# Fitting a nanobody to a DnaA C-terminal domain protein

A helical surface that mixes aromatic, aliphatic and charged side chains poses a chemical problem: a binder must cover the nonpolar patches while giving partners to the polar groups it shields from water. Here the surface belongs to the chromosomal replication initiator DnaA C-terminal domain-containing protein of Tannerella forsythia, and the binder is a nanobody.

Target sequence: MKEWALVNRACRACGVSKEELLSNSRKRDVVVARQMLCYVLRKKGYAWQMCGRVVGRDHATAMHGARVFAEQLSLGETLTVHVWQAFEGANALIASAGDRTCSF

Starting nanobody: QVQLVESGGGLVQPRGSLRLSCAASGFVSGIGIMSWYRQAPGKEREMVSTIFLRTGQINYSDSVKGRFTISRDNAKNTVYLHMNSLKPEDTAVYYCNALKGIDFPWGQGTQVTVSS

Predicted starting complex, target first:
């Protein structure tokens, strides 16, 4: 399934396992991964019901997750920007790799 | 609600340059991010460059870093992609994309062909 390629890509970007992503885990990395996956699935044109099925949630939860991710991304929140850039394959010039030197 | 129109594509020789434009119109308030993507034949659409409109932060994919520059003209609601040192592997349809809330408007795309 095309969705599984996106699931795998999101897991790699966020450093979480597929089992964790599909679980009820409330760890921040896992929650952010799930939210990002809903966001990218929607951006690819998947219906909200499908976004929910992919992450093991209902469509309303998927919409909320995508909205939270989009808001955090637009605000430039560090973890959100980092995982999104890793997912997109973008070259990140942001010093989000845990360095106190420069920020962009 | 938001319309994006790309322009500036064309046929160019290797090492050549092009400038792509993405003009946003309609309800442009609240756009947080503008991006350029591209899709080569038989490949997935991939991100090329992104500008975070609130912070001014800019990101490039590794494949275009140092050769392409994204910029904006807020007065015209337009984002540009300045493409230099073009290679045959840059041949693709280039798409503009915006993030407005959970809306992801796409432009129609503009073809860039780099022939040798």
């Amino acid at each position: 399934m095309k969705e599984w390629a996106l699931v795998n890509r999101a897991c790699r970007a966020c450093g979480v396992s597929k089992e964790e992503l599909l679980s009820n885990s409330r760890k921040r990395d896992v929650v952010v991964a799930r939210q990002m996956l809903c966001y990218v699935l929607r951006k690819k044109g998947y219906a909200w019901q499908m976004c929910g099925r992919v992450v093991g949630r209902d469509h309303a939860t998927a919409m909320h997750g995508a909205r939270v991710f989009a808001e955090q991304l637009s605000l430039g929140e560090t973890l959100t920007v980092h995982v999104w850039q890793a997912f997109e394959g973008a070259n990140a010039l942001i010093a989000s790799a845990g360095d106190r030197t420069c920020s962009f | 609600q938001v319309q994006l129109v790309e322009s500036g594509g064309g046929l160019v020789q290797p090492r050549g340059s092009l400038r792509l434009s993405c003009a946003a119109s309609g309800f442009v308030s609240g756009i947080g991010i503008m991006s350029w993507y591209r899709q080569a034949p038989g490949k997935e659409r991939e991100m090329v460059s992104t500008i975070f409109l609130r912070t001014g932060q800019i990101n490039y994919s590794d494949s275009v870093k140092g050769r392409f520059t994204i910029s904006r003209d807020n007065a015209k609601n337009t984002v540009y992609l300045h493409m230099n040192s073009l290679k045959p592997e840059d041949t693709a349809v280039y798409y503009c994309n915006a993030l407005k809330g959970i809306d992801f408007p796409w432009g129609q795309g503009t073809q860039v062909t780099v022939s040798s």

Numbering is sequential along each chain, with no antibody scheme applied. Every structure and every effect on binding is a computed judgement of a modelled interface, not a measurement. Each variant is compared with the parent, the best design up to that point.

## 1. N59D

Is binding to the target preserved in the N59D variant? No, predicted binding falls sharply. In the parent, CDR2 Asn59 packs against and hydrogen-bonds to target Gln85; with aspartate, no reliable complex emerges. Trading a neutral amide for a negative charge may be costly near the target's acidic Glu88.

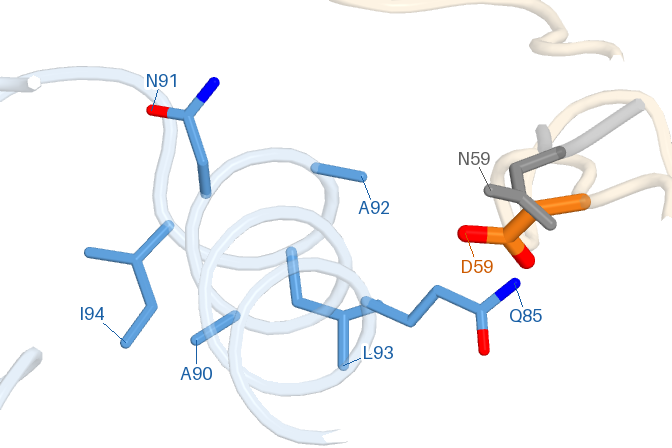
N59D near target Gln85 and Asn91, with the old side chain gray, the new one orange and target residues blue. Each close-up shows one of several predicted models, with close polar atoms joined by dashes; the description keeps to bonds found in a majority of the models.

## 2. G32A and F52Y

What do G32A and F52Y together mean for target engagement? Probably stronger engagement, and this variant becomes the parent. In CDR1, alanine rests against target Ser74, which glycine only grazed. In CDR2, tyrosine keeps phenylalanine's contacts with target Leu73 and Val81 but leaves Trp84. The pose shifts, bringing binder Ile102 onto target Ala66. The added methyl may fill a gap, but neither substitution can be credited alone.

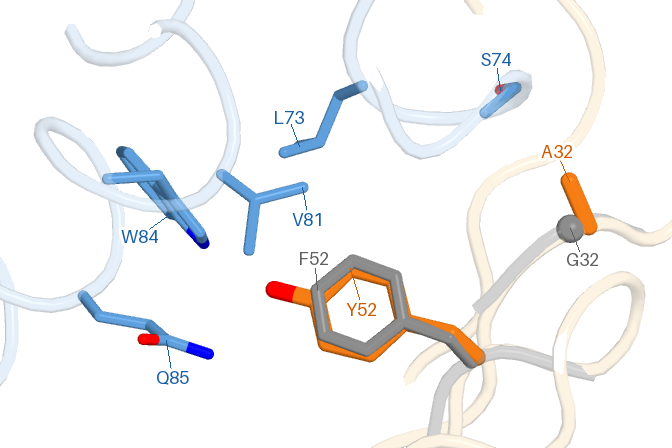
G32A and F52Y with target Leu73, Ser74, Val81 and Trp84.

## 3. L99R

How does L99R alter the way the binder recognises the target? Predicted recognition worsens greatly. CDR3 Leu99 lies against target Tyr39 and Ala70, whereas the arginine variant finds no dependable pose. A long, positive side chain probably fits badly so close to target Lys43.

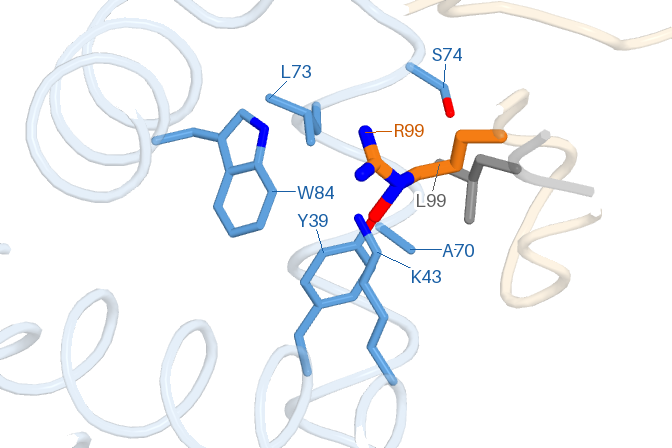
L99R with target Tyr39, Lys43 and Ala70.

## 4. F104L

Is binding increased, decreased or unchanged by F104L? Greatly decreased, according to the prediction. The binder's CDR3 Phe104 lies against target Tyr39, Arg42 and Lys43, and with leucine the complex cannot be placed confidently. An aromatic face suits both a neighbouring ring and basic side chains, so hydrophobicity alone seems insufficient.

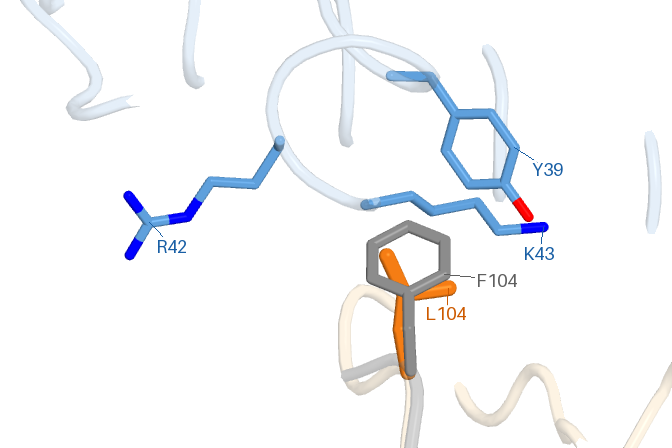
F104L with target Tyr39, Arg42 and Lys43.

## 5. L99H

Does binding survive L99H? It is predicted to be preserved and much improved, making this the new parent. Leucine offered only nonpolar contact with target Tyr39 and Ala70. Histidine hydrogen-bonds to target Tyr39 and Lys43 and packs against both, as well as Trp84. As the pose adjusts, binder Tyr37 regains an earlier hydrogen bond to target Lys43, and binder Thr50 forms one with target Glu88. A compact polar ring apparently satisfies groups that leucine could only cover.

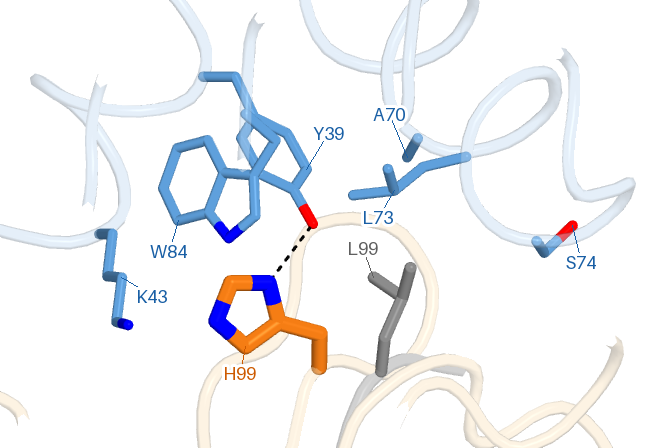
L99H with target Tyr39, Lys43, Ala70 and Trp84.

## 6. N97D

What consequence does N97D have for target engagement? Probably far weaker engagement. At this CDR3 position, asparagine's hydrogen bond to target Lys43 becomes a salt bridge. However, the pose moves, binder Tyr37 loses its bond to that lysine, and binder His99 no longer packs against target Tyr39. The ion pair seems not to repay the disruption around it.

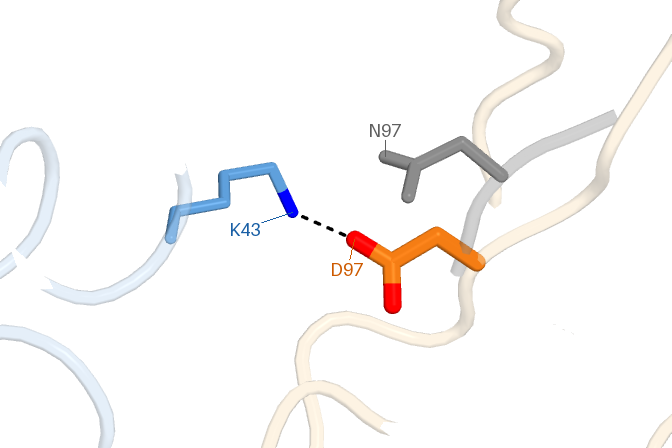
N97D with target Lys43.

## 7. N59F and H99V

How do N59F and H99V affect recognition? It worsens in the model. Phe59 extends asparagine's contact with target Gln85 to Val81, Asn91 and Ala92. Val99, however, cannot make histidine's hydrogen bonds and only brushes target Tyr39 and Lys43, and the binder shifts. Losing those bonds plausibly outweighs the extra packing, although the two effects are not separated.

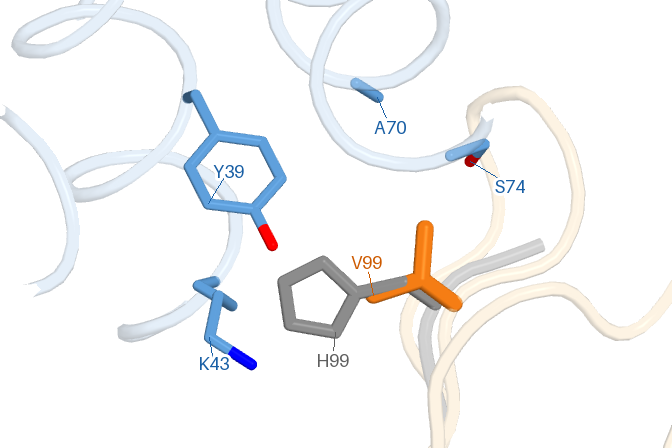
H99V near target Tyr39, Lys43, Ala70 and Ser74, with the old binder laid onto the new pose.

## 8. Y52L and F104Q

Do Y52L and F104Q increase binding, decrease it or leave it unchanged? They greatly decrease predicted binding. In this parent, Tyr52 spans target Val81, Trp84 and Gln85; leucine reaches only Val81. Gln104 hydrogen-bonds to the backbone of target Tyr39 but gives up phenylalanine's contact with Arg42. Both substitutions remove a broad ring, and either could be responsible.

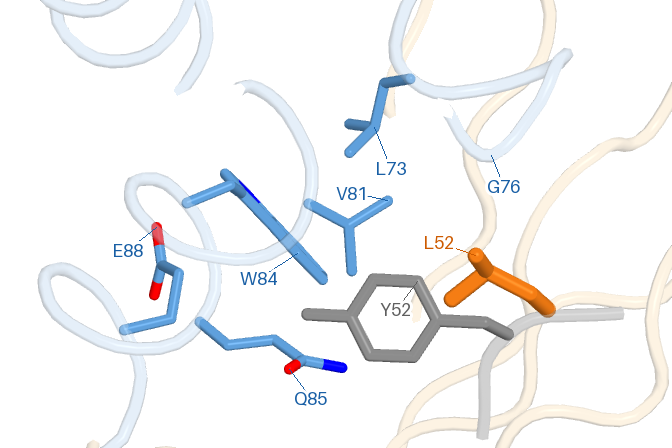
Y52L with target Val81, Trp84 and Gln85.

## 9. R54Y and N97W

Is binding preserved with R54Y and N97W? No, it is expected to be much reduced. In CDR2, arginine's contact with target Leu75 gives way to tyrosine's with Gly76. Trp97 loses asparagine's hydrogen bond to target Lys43 and scarcely meets the target, while the pose shifts. The indole may be too bulky here, though Tyr54 could share the blame.

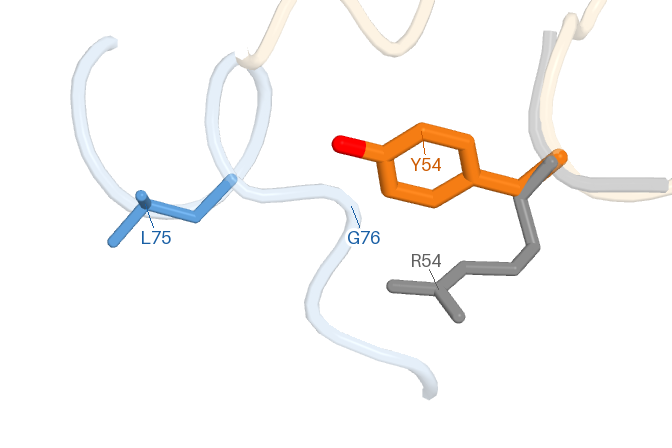
R54Y near target Leu75 and Gly76, with the old binder laid onto the new pose.

## 10. A32E and R54L

What follows for target engagement from A32E and R54L? Probably much weaker engagement. Glu32 touches target Ser74 as alanine did, but brings a charge with no salt-bridge partner. Leu54 gives up arginine's contact with target Leu75 and only skims Ser74. Binder Thr50 also loses target Glu88. The individual costs remain unknown.

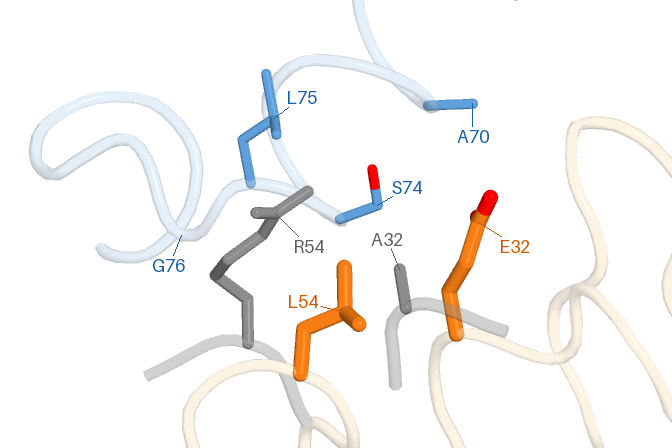
A32E and R54L with target Ser74 and Leu75.

## 11. S35A

How does S35A alter recognition? Predicted recognition worsens. CDR1 Ser35 makes only glancing contact with target Glu88, and alanine makes no lasting contact at all. Yet binder Thr50 loses its hydrogen bond to Glu88, suggesting that the serine hydroxyl helps organise this polar patch.

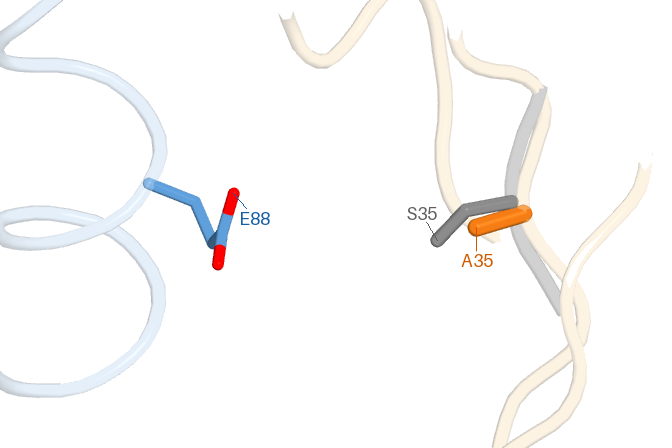
S35A with target Glu88.

## 12. I33Y and T50V

Is binding increased, decreased or unchanged with I33Y and T50V? The computed effect is a large decrease, with no trustworthy pose. In the parent, CDR1 Ile33 rests on target Leu73 and CDR2 Thr50 hydrogen-bonds to target Glu88. Tyrosine may crowd the first site, and valine lacks the hydroxyl used at the second; either could explain the result.

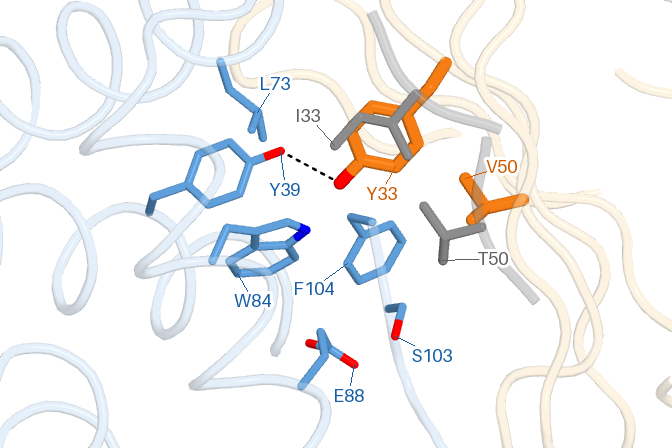
I33Y and T50V with target Leu73, Trp84 and Glu88.

## 13. R54N

Is binding preserved in the R54N variant? Yes, predicted binding is essentially preserved, and the parent stays. Asparagine exchanges arginine's packing on target Leu75 for a hydrogen bond to the backbone of Ser74. Binder Tyr52 gains target Leu73 but loses Trp84 and Gln85. These trades appear to balance, so a positive charge at 54 seems dispensable.

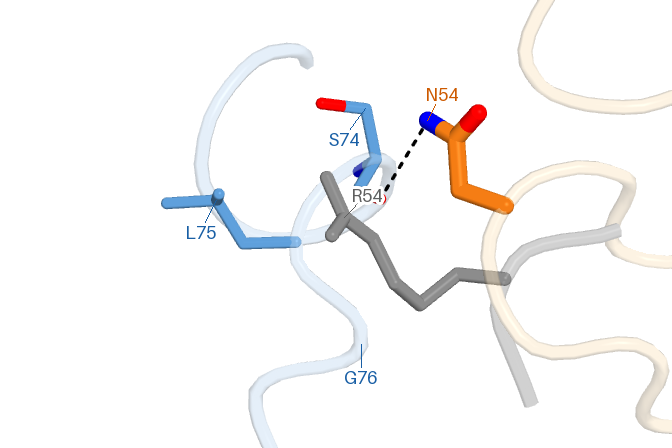
R54N with target Ser74, Leu75 and Gly76.

## 14. S35D

What does S35D do to target engagement? It probably weakens it. Where serine grazed target Glu88, aspartate forms a salt bridge with target Lys43, while binder Met47 and Thr50 both lose contact with Glu88. Repulsion between carboxylates may contribute. As with alanine, replacing the serine costs Thr50 its hydrogen bond.

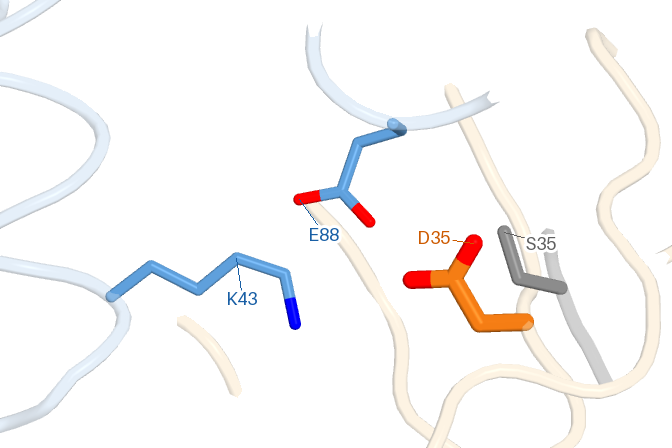
S35D with target Lys43 and Glu88.

## 15. F104L

How does F104L alter recognition now that the parent carries His99? Predicted recognition again worsens greatly. Phenylalanine's contacts with target Tyr39, Arg42 and Lys43 give way to a complex with no settled pose. The hydrogen bonds made by binder His99 apparently cannot compensate for the missing ring.

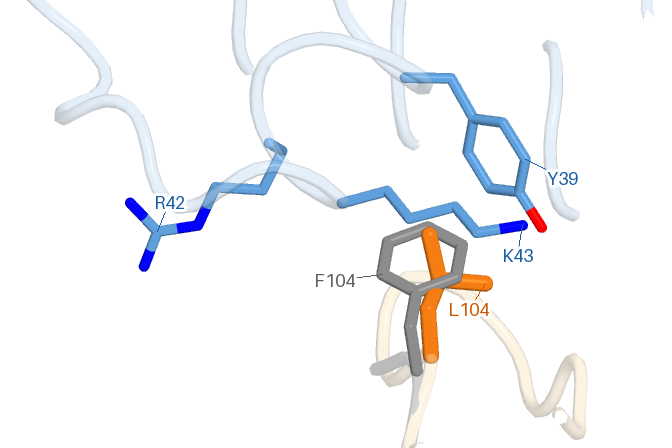
F104L with target Tyr39, Arg42 and Lys43.

## 16. I33L

Is binding increased, decreased or unchanged by I33L? Predicted binding is increased, and this variant becomes the parent. Both isomers pack against target Leu73, so the contacts do not explain the gain. Moving the branch away from the backbone may allow a more comfortable fit.

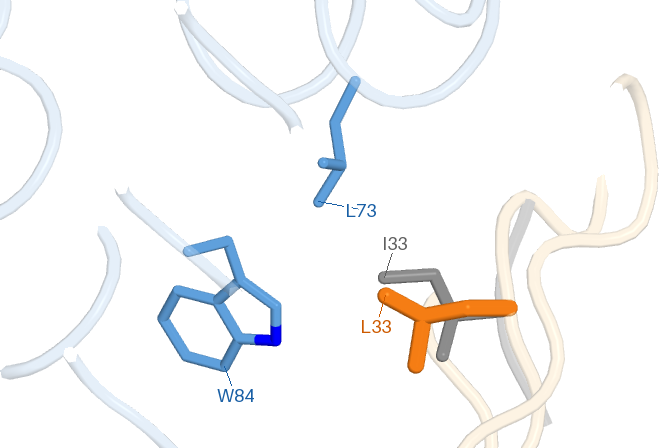
I33L with target Leu73 and Trp84.

## 17. H99D and I102L

Is binding preserved with H99D and I102L? Yes, it is about the same in the prediction, so the parent is kept. Asp99 gives up histidine's packing but retains a hydrogen bond to target Tyr39 and forms a salt bridge with Lys43. In CDR3, Leu102 keeps isoleucine's contacts with target Trp48, Ala66 and Arg67 and adds Tyr39. Position 99 seems to need a polar partner for Tyr39 and Lys43, although Leu102 could be masking a cost.

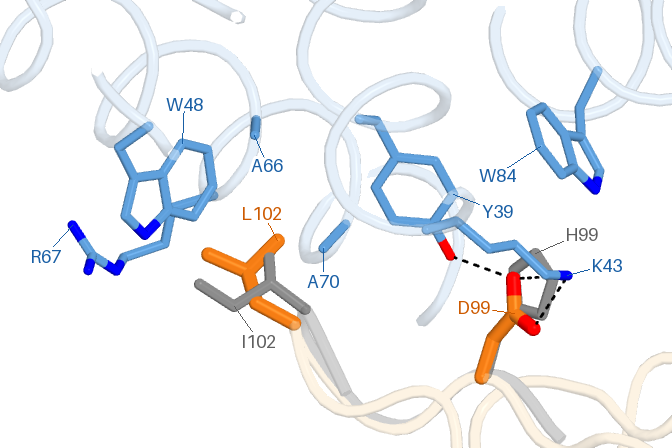
H99D and I102L with target Tyr39, Lys43, Trp48, Ala66 and Arg67.

## 18. S35Q and F104L

What is the consequence of S35Q and F104L for target engagement? Probably far weaker engagement. Gln35 hydrogen-bonds to target Glu88, which serine only brushed. Leu104, however, loses the ring's packing and keeps just a marginal contact with target Lys43, and the pose shifts. F104L alone is very damaging in earlier parents, making it the likelier cause.

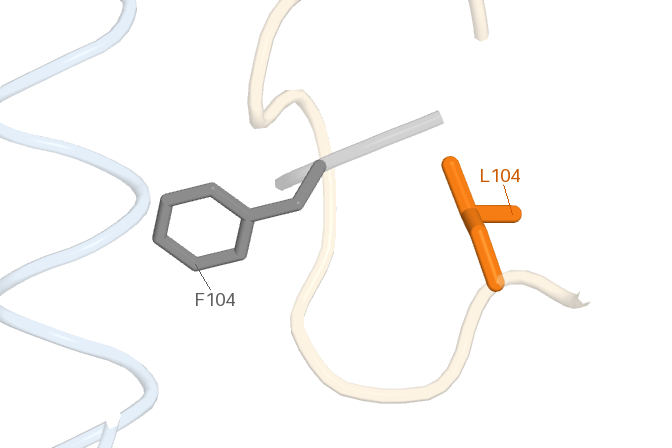
F104L with the old binder laid onto the new pose, where no target residue is close enough to be drawn.

## The resulting design

The best design is variant 16, which carries G32A, I33L, F52Y and L99H. Its interface is modelled with confidence, and it is predicted to bind far better than the starting nanobody.

Final nanobody: QVQLVESGGGLVQPRGSLRLSCAASGFVSGIALMSWYRQAPGKEREMVSTIYLRTGQINYSDSVKGRFTISRDNAKNTVYLHMNSLKPEDTAVYYCNAHKGIDFPWGQGTQVTVSS

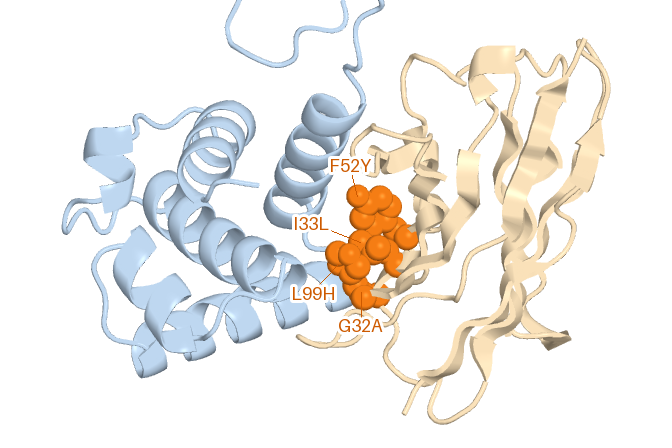
The whole final complex, with the target pale blue, the binder pale orange and side chains that differ from the start as orange spheres.

## What this target wants from a binder

Around target Tyr39, Arg42 and Lys43, the predictions favour an aromatic ring at binder position 104, a neutral asparagine at 97 and a compact hydrogen-bonding side chain at 99. Histidine is the best-supported choice at 99, with aspartate tolerated alongside Leu102. Binder Tyr37, though never varied, links target Lys43 to Glu88, and the small hydroxyl-bearing residues Ser35 and Thr50 appear to suit that glutamate.

Elsewhere, the models favour binder Leu33 against target Leu73, an aliphatic residue at 102 against target Trp48, and a neutral amide at 59 beside target Gln85. Ala32 against target Ser74 and Tyr52 over target Val81 and Trp84 are favoured as a pair, while position 54 accepts arginine or asparagine.

The predictions argue against leucine at 104, arginine at 99, alanine at 35, and aspartate at 35, 59 or 97. A new salt bridge to target Lys43 is not enough in itself: the favoured designs also keep the surrounding hydrogen bonds and aromatic packing intact.